# Designing a minibinder against a STAS-domain protein

The target was a STAS-domain containing protein from Paludisphaera borealis.

Target sequence: MSIATTTPDDPSGRCPVCGAVVVDAANRSCDGCGWLAWFSWEDLGDVQVLKPAGNLLHPEPLQKFLDAFTPRPGSRFVLNLADAQYISSAALAKLLTLRKRLLGQNARIVLRYVHPDLWEVFRVTRLDSYFEVED

Starting binder: MSEERRRQYEAFFYAAQFLIKKGDDEKVEEIGKRADKAKNLKEVIKILKESLPDELDELKEFLLENFGFEIE

In silico complex, binder last:
């Protein structure tokens, strides 16, 4: 299984993004900031996999990941977007920060299972050349 | 996507590339949060002008030269 860095089993009972009380942690939703993208994390040595559990609406979950994350030099980082159909501007900006950090350690970032509507955001902003896509 | 939404994305993300080139990644995130609340292109441009008052001429040149994107 994955090593999750922001999960509904937070002992505080509060949203890690906005601090609001989470009434139903099993639903992975937050009344204070809306539905949050929760993610799973797997570190397989030379391959690392991050999978958000929904749309990338806010930058804070990815920021929490980045605060704890140390890129493995020369590794392959897979961002699994199978559950995402939308990304906010602030979340995409944070993704660019993740990319910069990975490239600075000679690591390779790859996007997988990108929904066409989401990929269109990358294409219209000319960010499609910044990311490798593999399906 | 609508043409208006497309132009909003273009304005923000072209400006983001300018900021990344200058090493000012923290401003990209700050501006992005405000841009997510913008209702049209005019509001995005206003956010850029407010956030980058000392770099505005340089930003305009960068956008035009690299993307053919003109802001007033």

Every structure and binding outcome here was computationally predicted, not measured.

## 1. Position 32

The first candidate changed G to M at position 32 and was expected to be a far weaker binder than the starting design, which remained the current lead. The glycine, in binder helix 2, had grazed target S89 and A90. With methionine, no reliable binding arrangement emerged, perhaps because a long side chain had no room there.

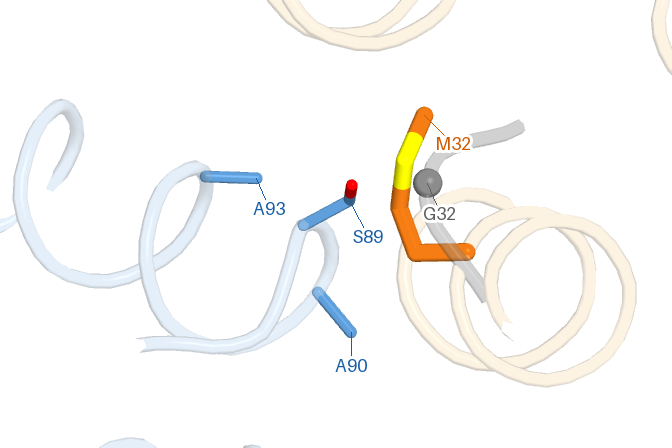
G to M at position 32 near target S89, A90 and A93, with the old residue gray, the new one orange and target residues blue. Only one of the repeated predictions is pictured each time, with dashes for its possible hydrogen bonds; only those that persist from model to model count as bonds in the text.

## 2. Positions 29, 33 and 67

Combining E to D at position 29, K to S at position 33 and F to Y at position 67 was expected to give a weaker binder, so none was kept. Binder E29 and K33 had formed salt bridges with target K94 and E60, while binder F67 leaned on target R126. The candidate could not be placed reliably. Shorter side chains may have broken those bridges, but no substitution could be singled out.

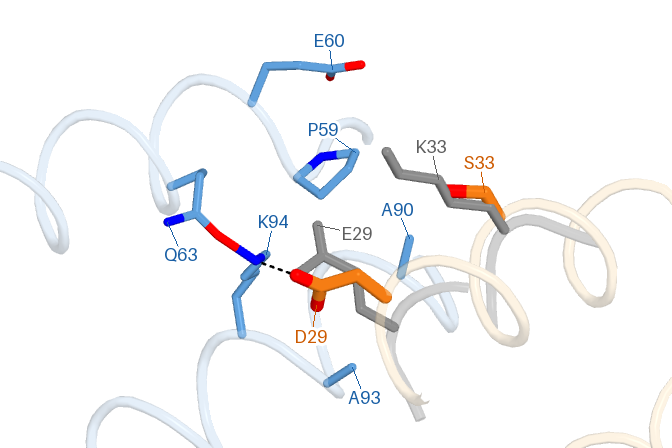
E to D at position 29 and K to S at position 33, near target E60, A90 and K94.

## 3. Position 29

With E to V at position 29, the candidate was expected to be a stronger binder and became the current lead. Valine gave up the salt bridge to target K94 but still touched that residue and added target P59 and A93. Binder K33 also reached target P59. A compact nonpolar group apparently suited this proline and alanine patch better than a charge did.

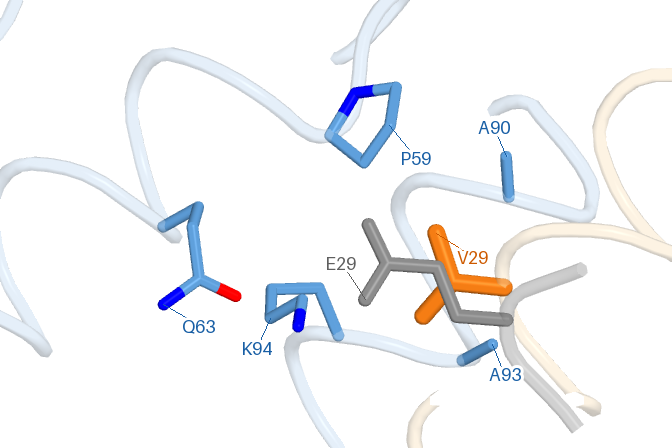
E to V at position 29 beside target P59, A93 and K94.

## 4. Positions 14 and 20

Y to F at position 14 and I to F at position 20 together gave what was expected to be a stronger binder, and both were carried forward. Lacking the hydroxyl, binder F14 lost a hydrogen bond to target R126 but stayed against T125 and R126. Farther along helix 1, binder F20 met target L96, as isoleucine had. The contacts did not explain the gain.

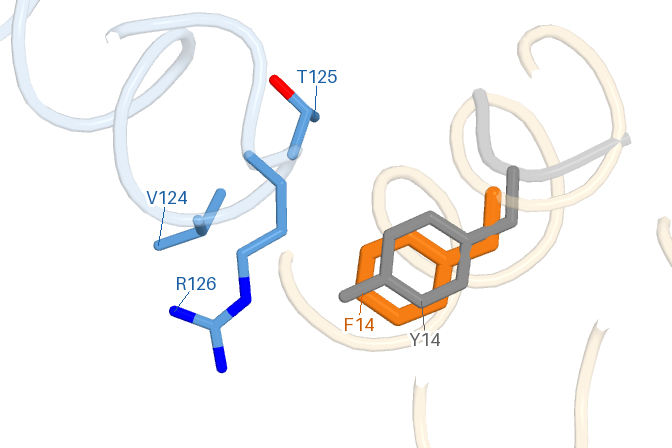
Y to F at position 14 beside target V124, T125 and R126.

## 5. Position 17

Substituting Q to V at position 17 was expected to make a far weaker binder, so glutamine stayed. It had hydrogen-bonded to target Y130 and the T125 backbone while resting against L127. Valine only brushed these residues, and binder F14 lost contact with target R126. The site seemed to need a polar group, more reach, or both.

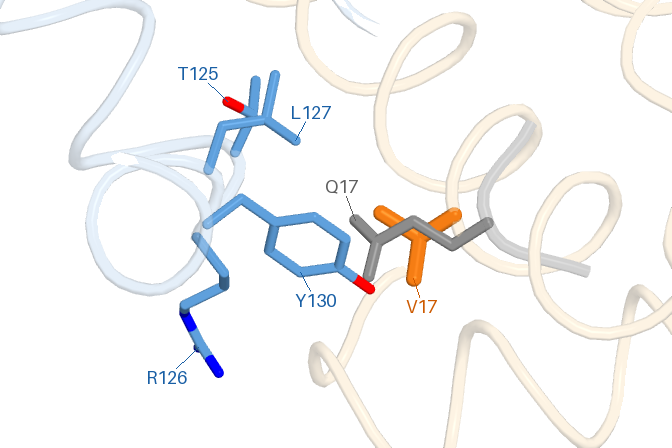
Q to V at position 17 near target T125, L127 and Y130.

## 6. Position 17

The next candidate, Q to L at position 17, was expected to be much weaker than the current lead and was dropped. Leucine did reach target Y130, but its side chain could make neither of glutamine's hydrogen bonds. That pointed to polarity, more than length, as what valine had lacked.

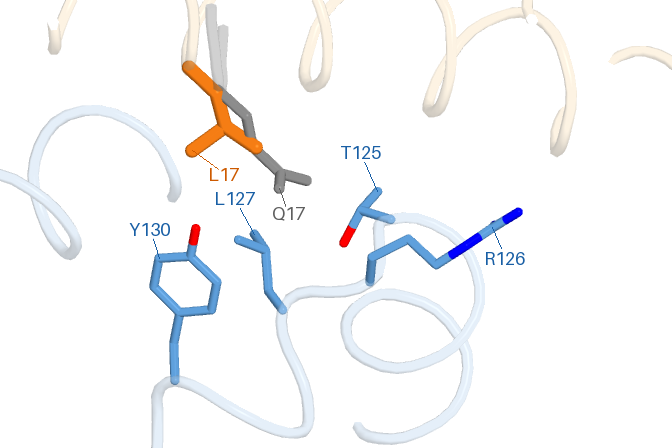
Q to L at position 17 near target T125, L127 and Y130.

## 7. Position 13

After F to M at position 13, the design was expected to be a stronger binder and took over as the current lead. Methionine retained the contacts with target L92, T125 and L127, and traded S89 for L96. Its flexible chain may have fitted this leucine-rich surface better than a rigid ring.

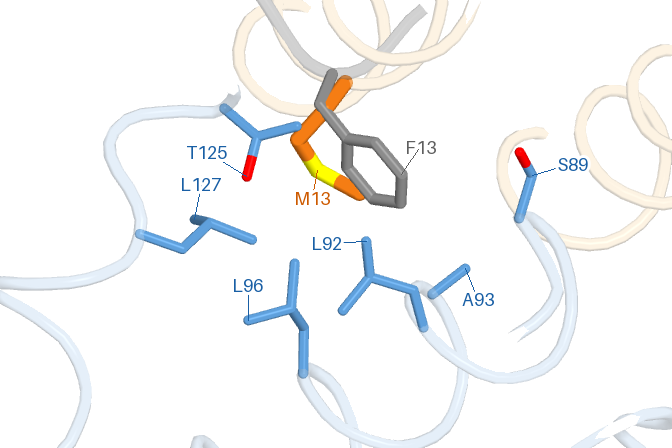
F to M at position 13 among target L92, L96, T125 and L127.

## 8. Position 9

Y to W at position 9 was expected to yield a far weaker binder and was not kept. Tyrosine had hydrogen-bonded to the backbone of target I87 and touched V121. Tryptophan spread across target I87, S88, L92 and V121 without that bond, and binder M13 lost target L96. The extra surface apparently could not make up for those losses.

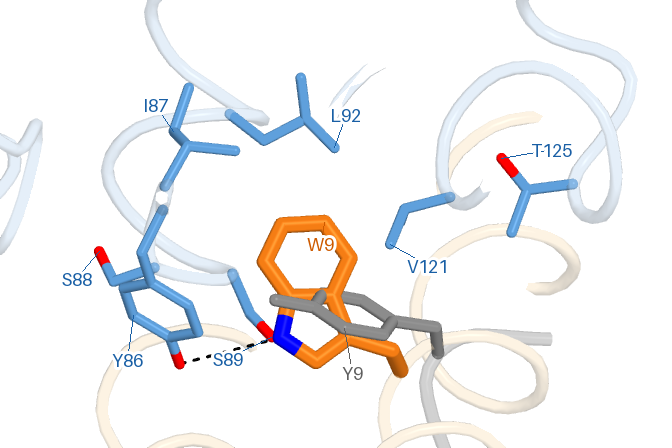
Y to W at position 9 near target I87, S88, L92 and V121.

## 9. Position 10

The candidate with E to Q at position 10 was expected to be a stronger binder, making it the current lead. Glutamate had only skimmed target V124 and T125, whereas glutamine hydrogen-bonded to the V124 backbone. An amide can donate a hydrogen bond and a carboxylate cannot, which plausibly explained the gain, even though binder E26 lost a salt bridge to target K94.

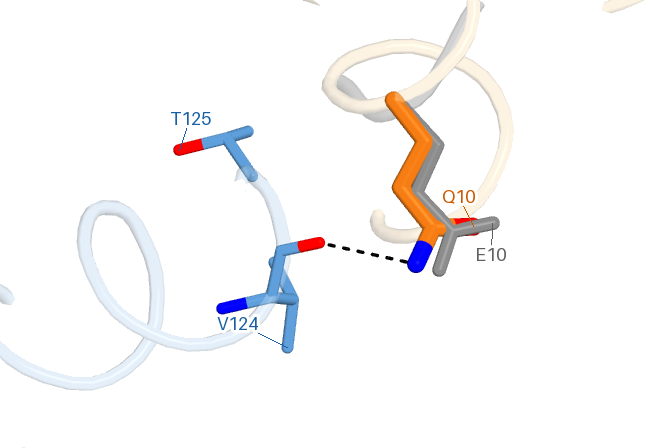
E to Q at position 10 beside target V124 and T125.

## 10. Position 17

Changing Q to N at position 17 left expected binding about the same, and the current lead stood. Both amides hydrogen-bonded to target Y130. Alongside the valine and leucine results, this suggested that the bond mattered more than side-chain length.

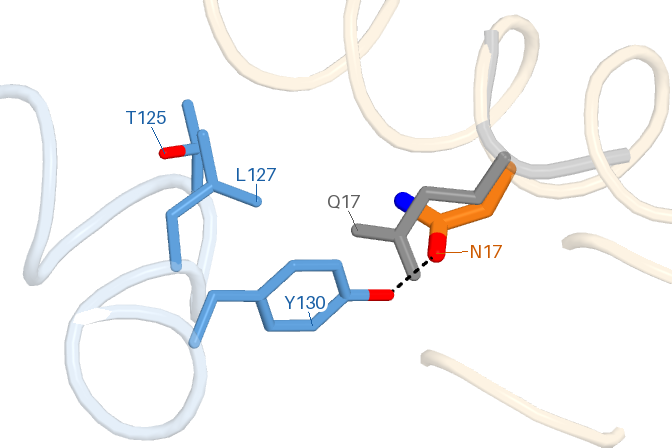
Q to N at position 17 near target T125, L127 and Y130.

## 11. Positions 12 and 35

This candidate paired F to H at position 12 with A to V at position 35. It was expected to be a far weaker binder and was set aside. Phenylalanine had rested on target S89, which both new residues only grazed. The binder also shifted, its M1 and R6 losing contacts with target E120, V121 and V124. Either substitution could have contributed.

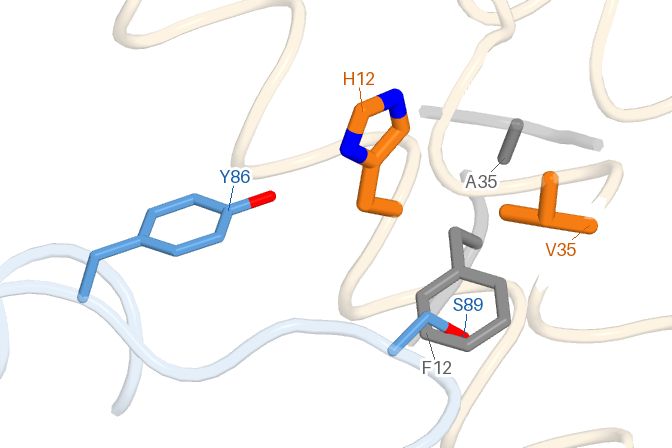
F to H at position 12 and A to V at position 35 near target Y86 and S89, with the old binder overlaid on the new pose.

## 12. Position 51

S to N at position 51 was expected to give an equally strong binder and was not adopted. Neither residue, in binder helix 3, made lasting contact with the target, which probably explained the indifference.

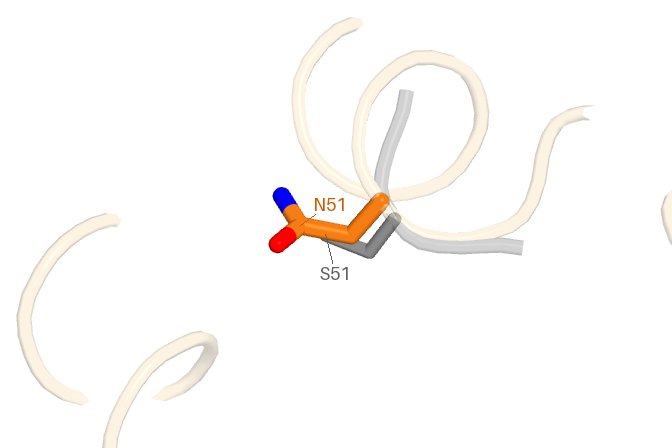
S to N at position 51, with no target residue close enough to draw.

## 13. Position 10

With Q to I at position 10, a much weaker binder was expected, so glutamine was retained. Isoleucine lay against target V121, V124 and T125 but lost the hydrogen bond to the V124 backbone, and binder M1 moved from target E120 and V121 to Y86. As the glutamate comparison had suggested, this position seemed to favor a hydrogen-bond donor.

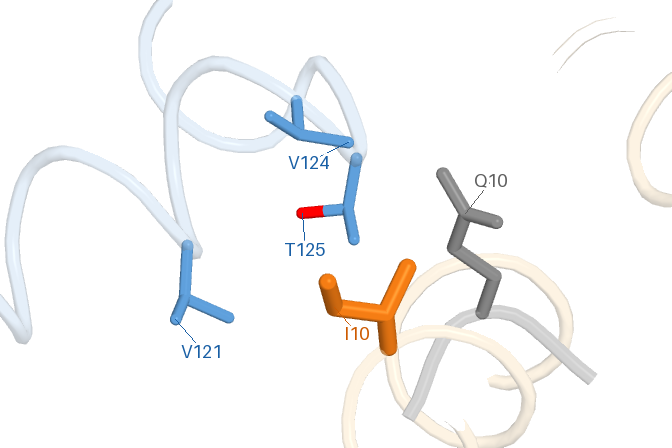
Q to I at position 10 beside target V121, V124 and T125.

## 14. Positions 28, 35 and 67

Three substitutions came together: V to A at position 28, A to V at position 35 and F to Y at position 67. The result was expected to be a stronger binder and became the current lead. Binder A28 and V35 only skimmed the target, and binder Y67 kept phenylalanine's contact and backbone hydrogen bond with target R126.

Elsewhere, binder F12 and V29 gained contact with target A93, and binder E26 regained its bridge to target K94, hinting at a subtle resettling. No single substitution could take credit, though V35 and Y67, each previously in a losing candidate, were evidently tolerated here.

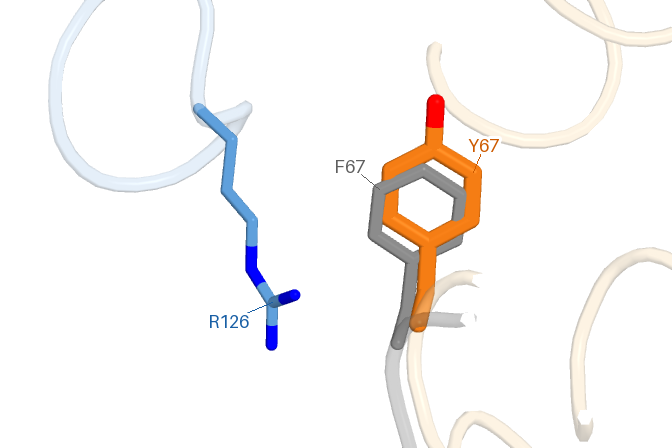
F to Y at position 67 beside target R126.

## 15. Position 29

V to P at position 29 was expected to make the binder neither stronger nor weaker, and valine stayed. Proline held on to target A93 and K94 but not P59. Binder E26 lost its salt bridge, while binder F20 reached target T97 and K100, so gains and losses may have cancelled.

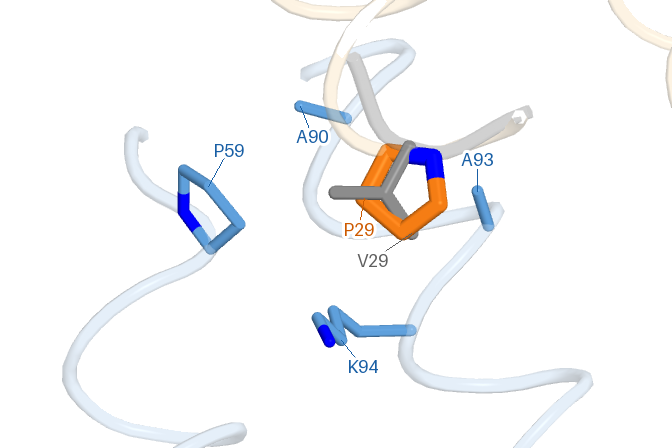
V to P at position 29 near target P59, A93 and K94.

## 16. Positions 6 and 26

R to L at position 6 plus E to I at position 26 left expected binding essentially unchanged, and neither was kept. Leucine extended arginine's contact with target V124 to E120 and V121, while binder M1 lost target E120 and V124. Isoleucine gave up the salt bridge to target K94, which therefore looked dispensable, unless leucine compensated.

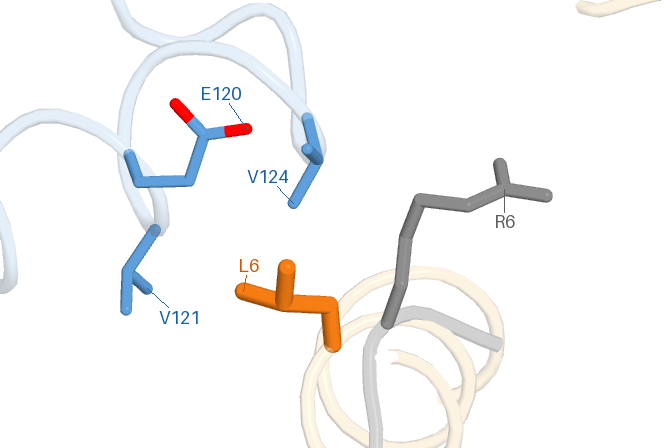
R to L at position 6 beside target E120, V121 and V124.

## 17. Positions 6 and 25

A candidate with R to Y at position 6 and D to S at position 25 was expected to be comparable to the current lead, which stood. Tyrosine covered target E120 and V124 as binder M1 lost them, seemingly just exchanging contacts. Serine grazed target T97 and lacked aspartate's salt bridge to K100, with no evident cost in this pairing.

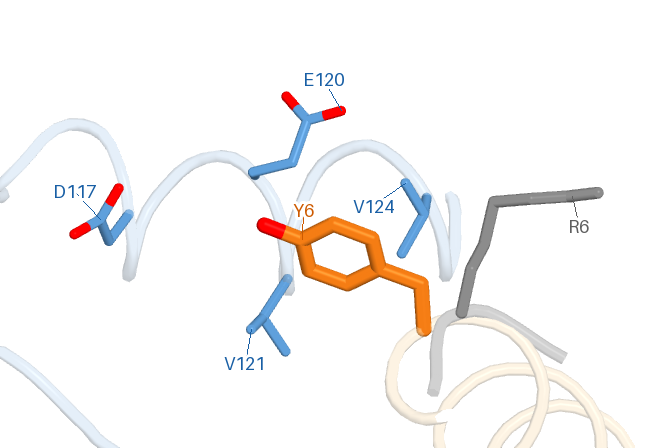
R to Y at position 6 near target D117, E120, V121 and V124.

## 18. Positions 5, 6 and 25

Together, R to L at position 5, R to K at position 6 and D to E at position 25 were expected to give a similar binder, and none was adopted. Leucine lost a hydrogen bond to target Y86, and lysine preserved the contact with target V124. The longer glutamate kept the bridge to target K100 and added a hydrogen bond to T97, possibly offsetting the loss.

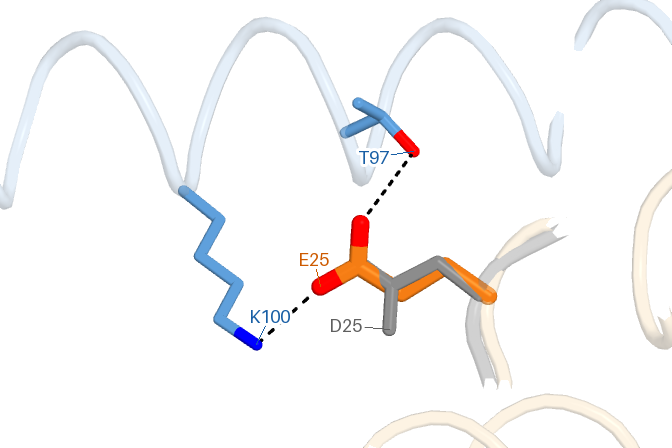
D to E at position 25 beside target T97 and K100.

## 19. Position 36

D to V at position 36 was expected to produce a far weaker binder and was discarded. Aspartate had sat against target S88 and S89 and hydrogen-bonded to the backbone of S89 and A90, whereas valine scarcely reached them. Target S89 and A90 began a helix, where exposed backbone NH groups welcome a carboxylate, so losing that cap was the likely cause.

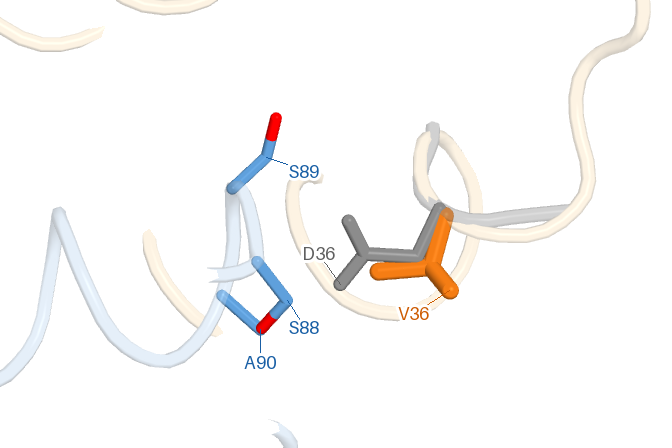
D to V at position 36 beside target S88, S89 and A90.

## The final design and what the predictions favored

Candidate 14 was the best overall and was expected to be a far stronger binder than the starting design. Its new residues were Q10, M13, F14, F20, A28, V29, V35 and Y67.

Final binder: MSEERRRQYQAFMFAAQFLFKKGDDEKAVEIGKRVDKAKNLKEVIKILKESLPDELDELKEFLLENYGFEIE

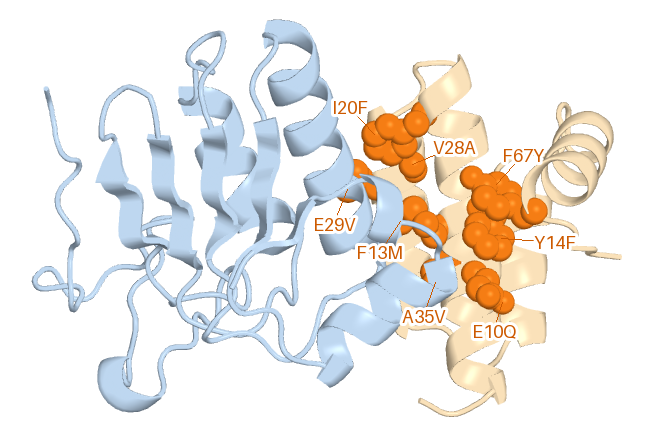
The final complex, with the target pale blue, the binder pale orange and side chains that differ from the start as orange spheres.

Binder helices 1 and 2 carried most of the interface. The predictions favored specific hydrogen bonds: from binder Y9 and Q10 to the target backbone at I87 and V124, from an amide at binder position 17 to target Y130, and from binder D36 to the target backbone at S89 and A90.

Around these, they favored nonpolar side chains, with flexible binder M13 among target L92, L96 and L127, and compact binder V29 by target P59 and A93. The best design also had aromatic rings at binder positions 12, 14, 20 and 67, though none was tested alone. Binder positions 5, 6, 25, 26 and 51 tolerated the changes tried.

The predictions argued against a bulky residue in place of binder G32, tryptophan at position 9, and nonpolar replacements at positions 10, 17 and 36. Touching more of this target did not appear to repay the loss of those hydrogen bonds.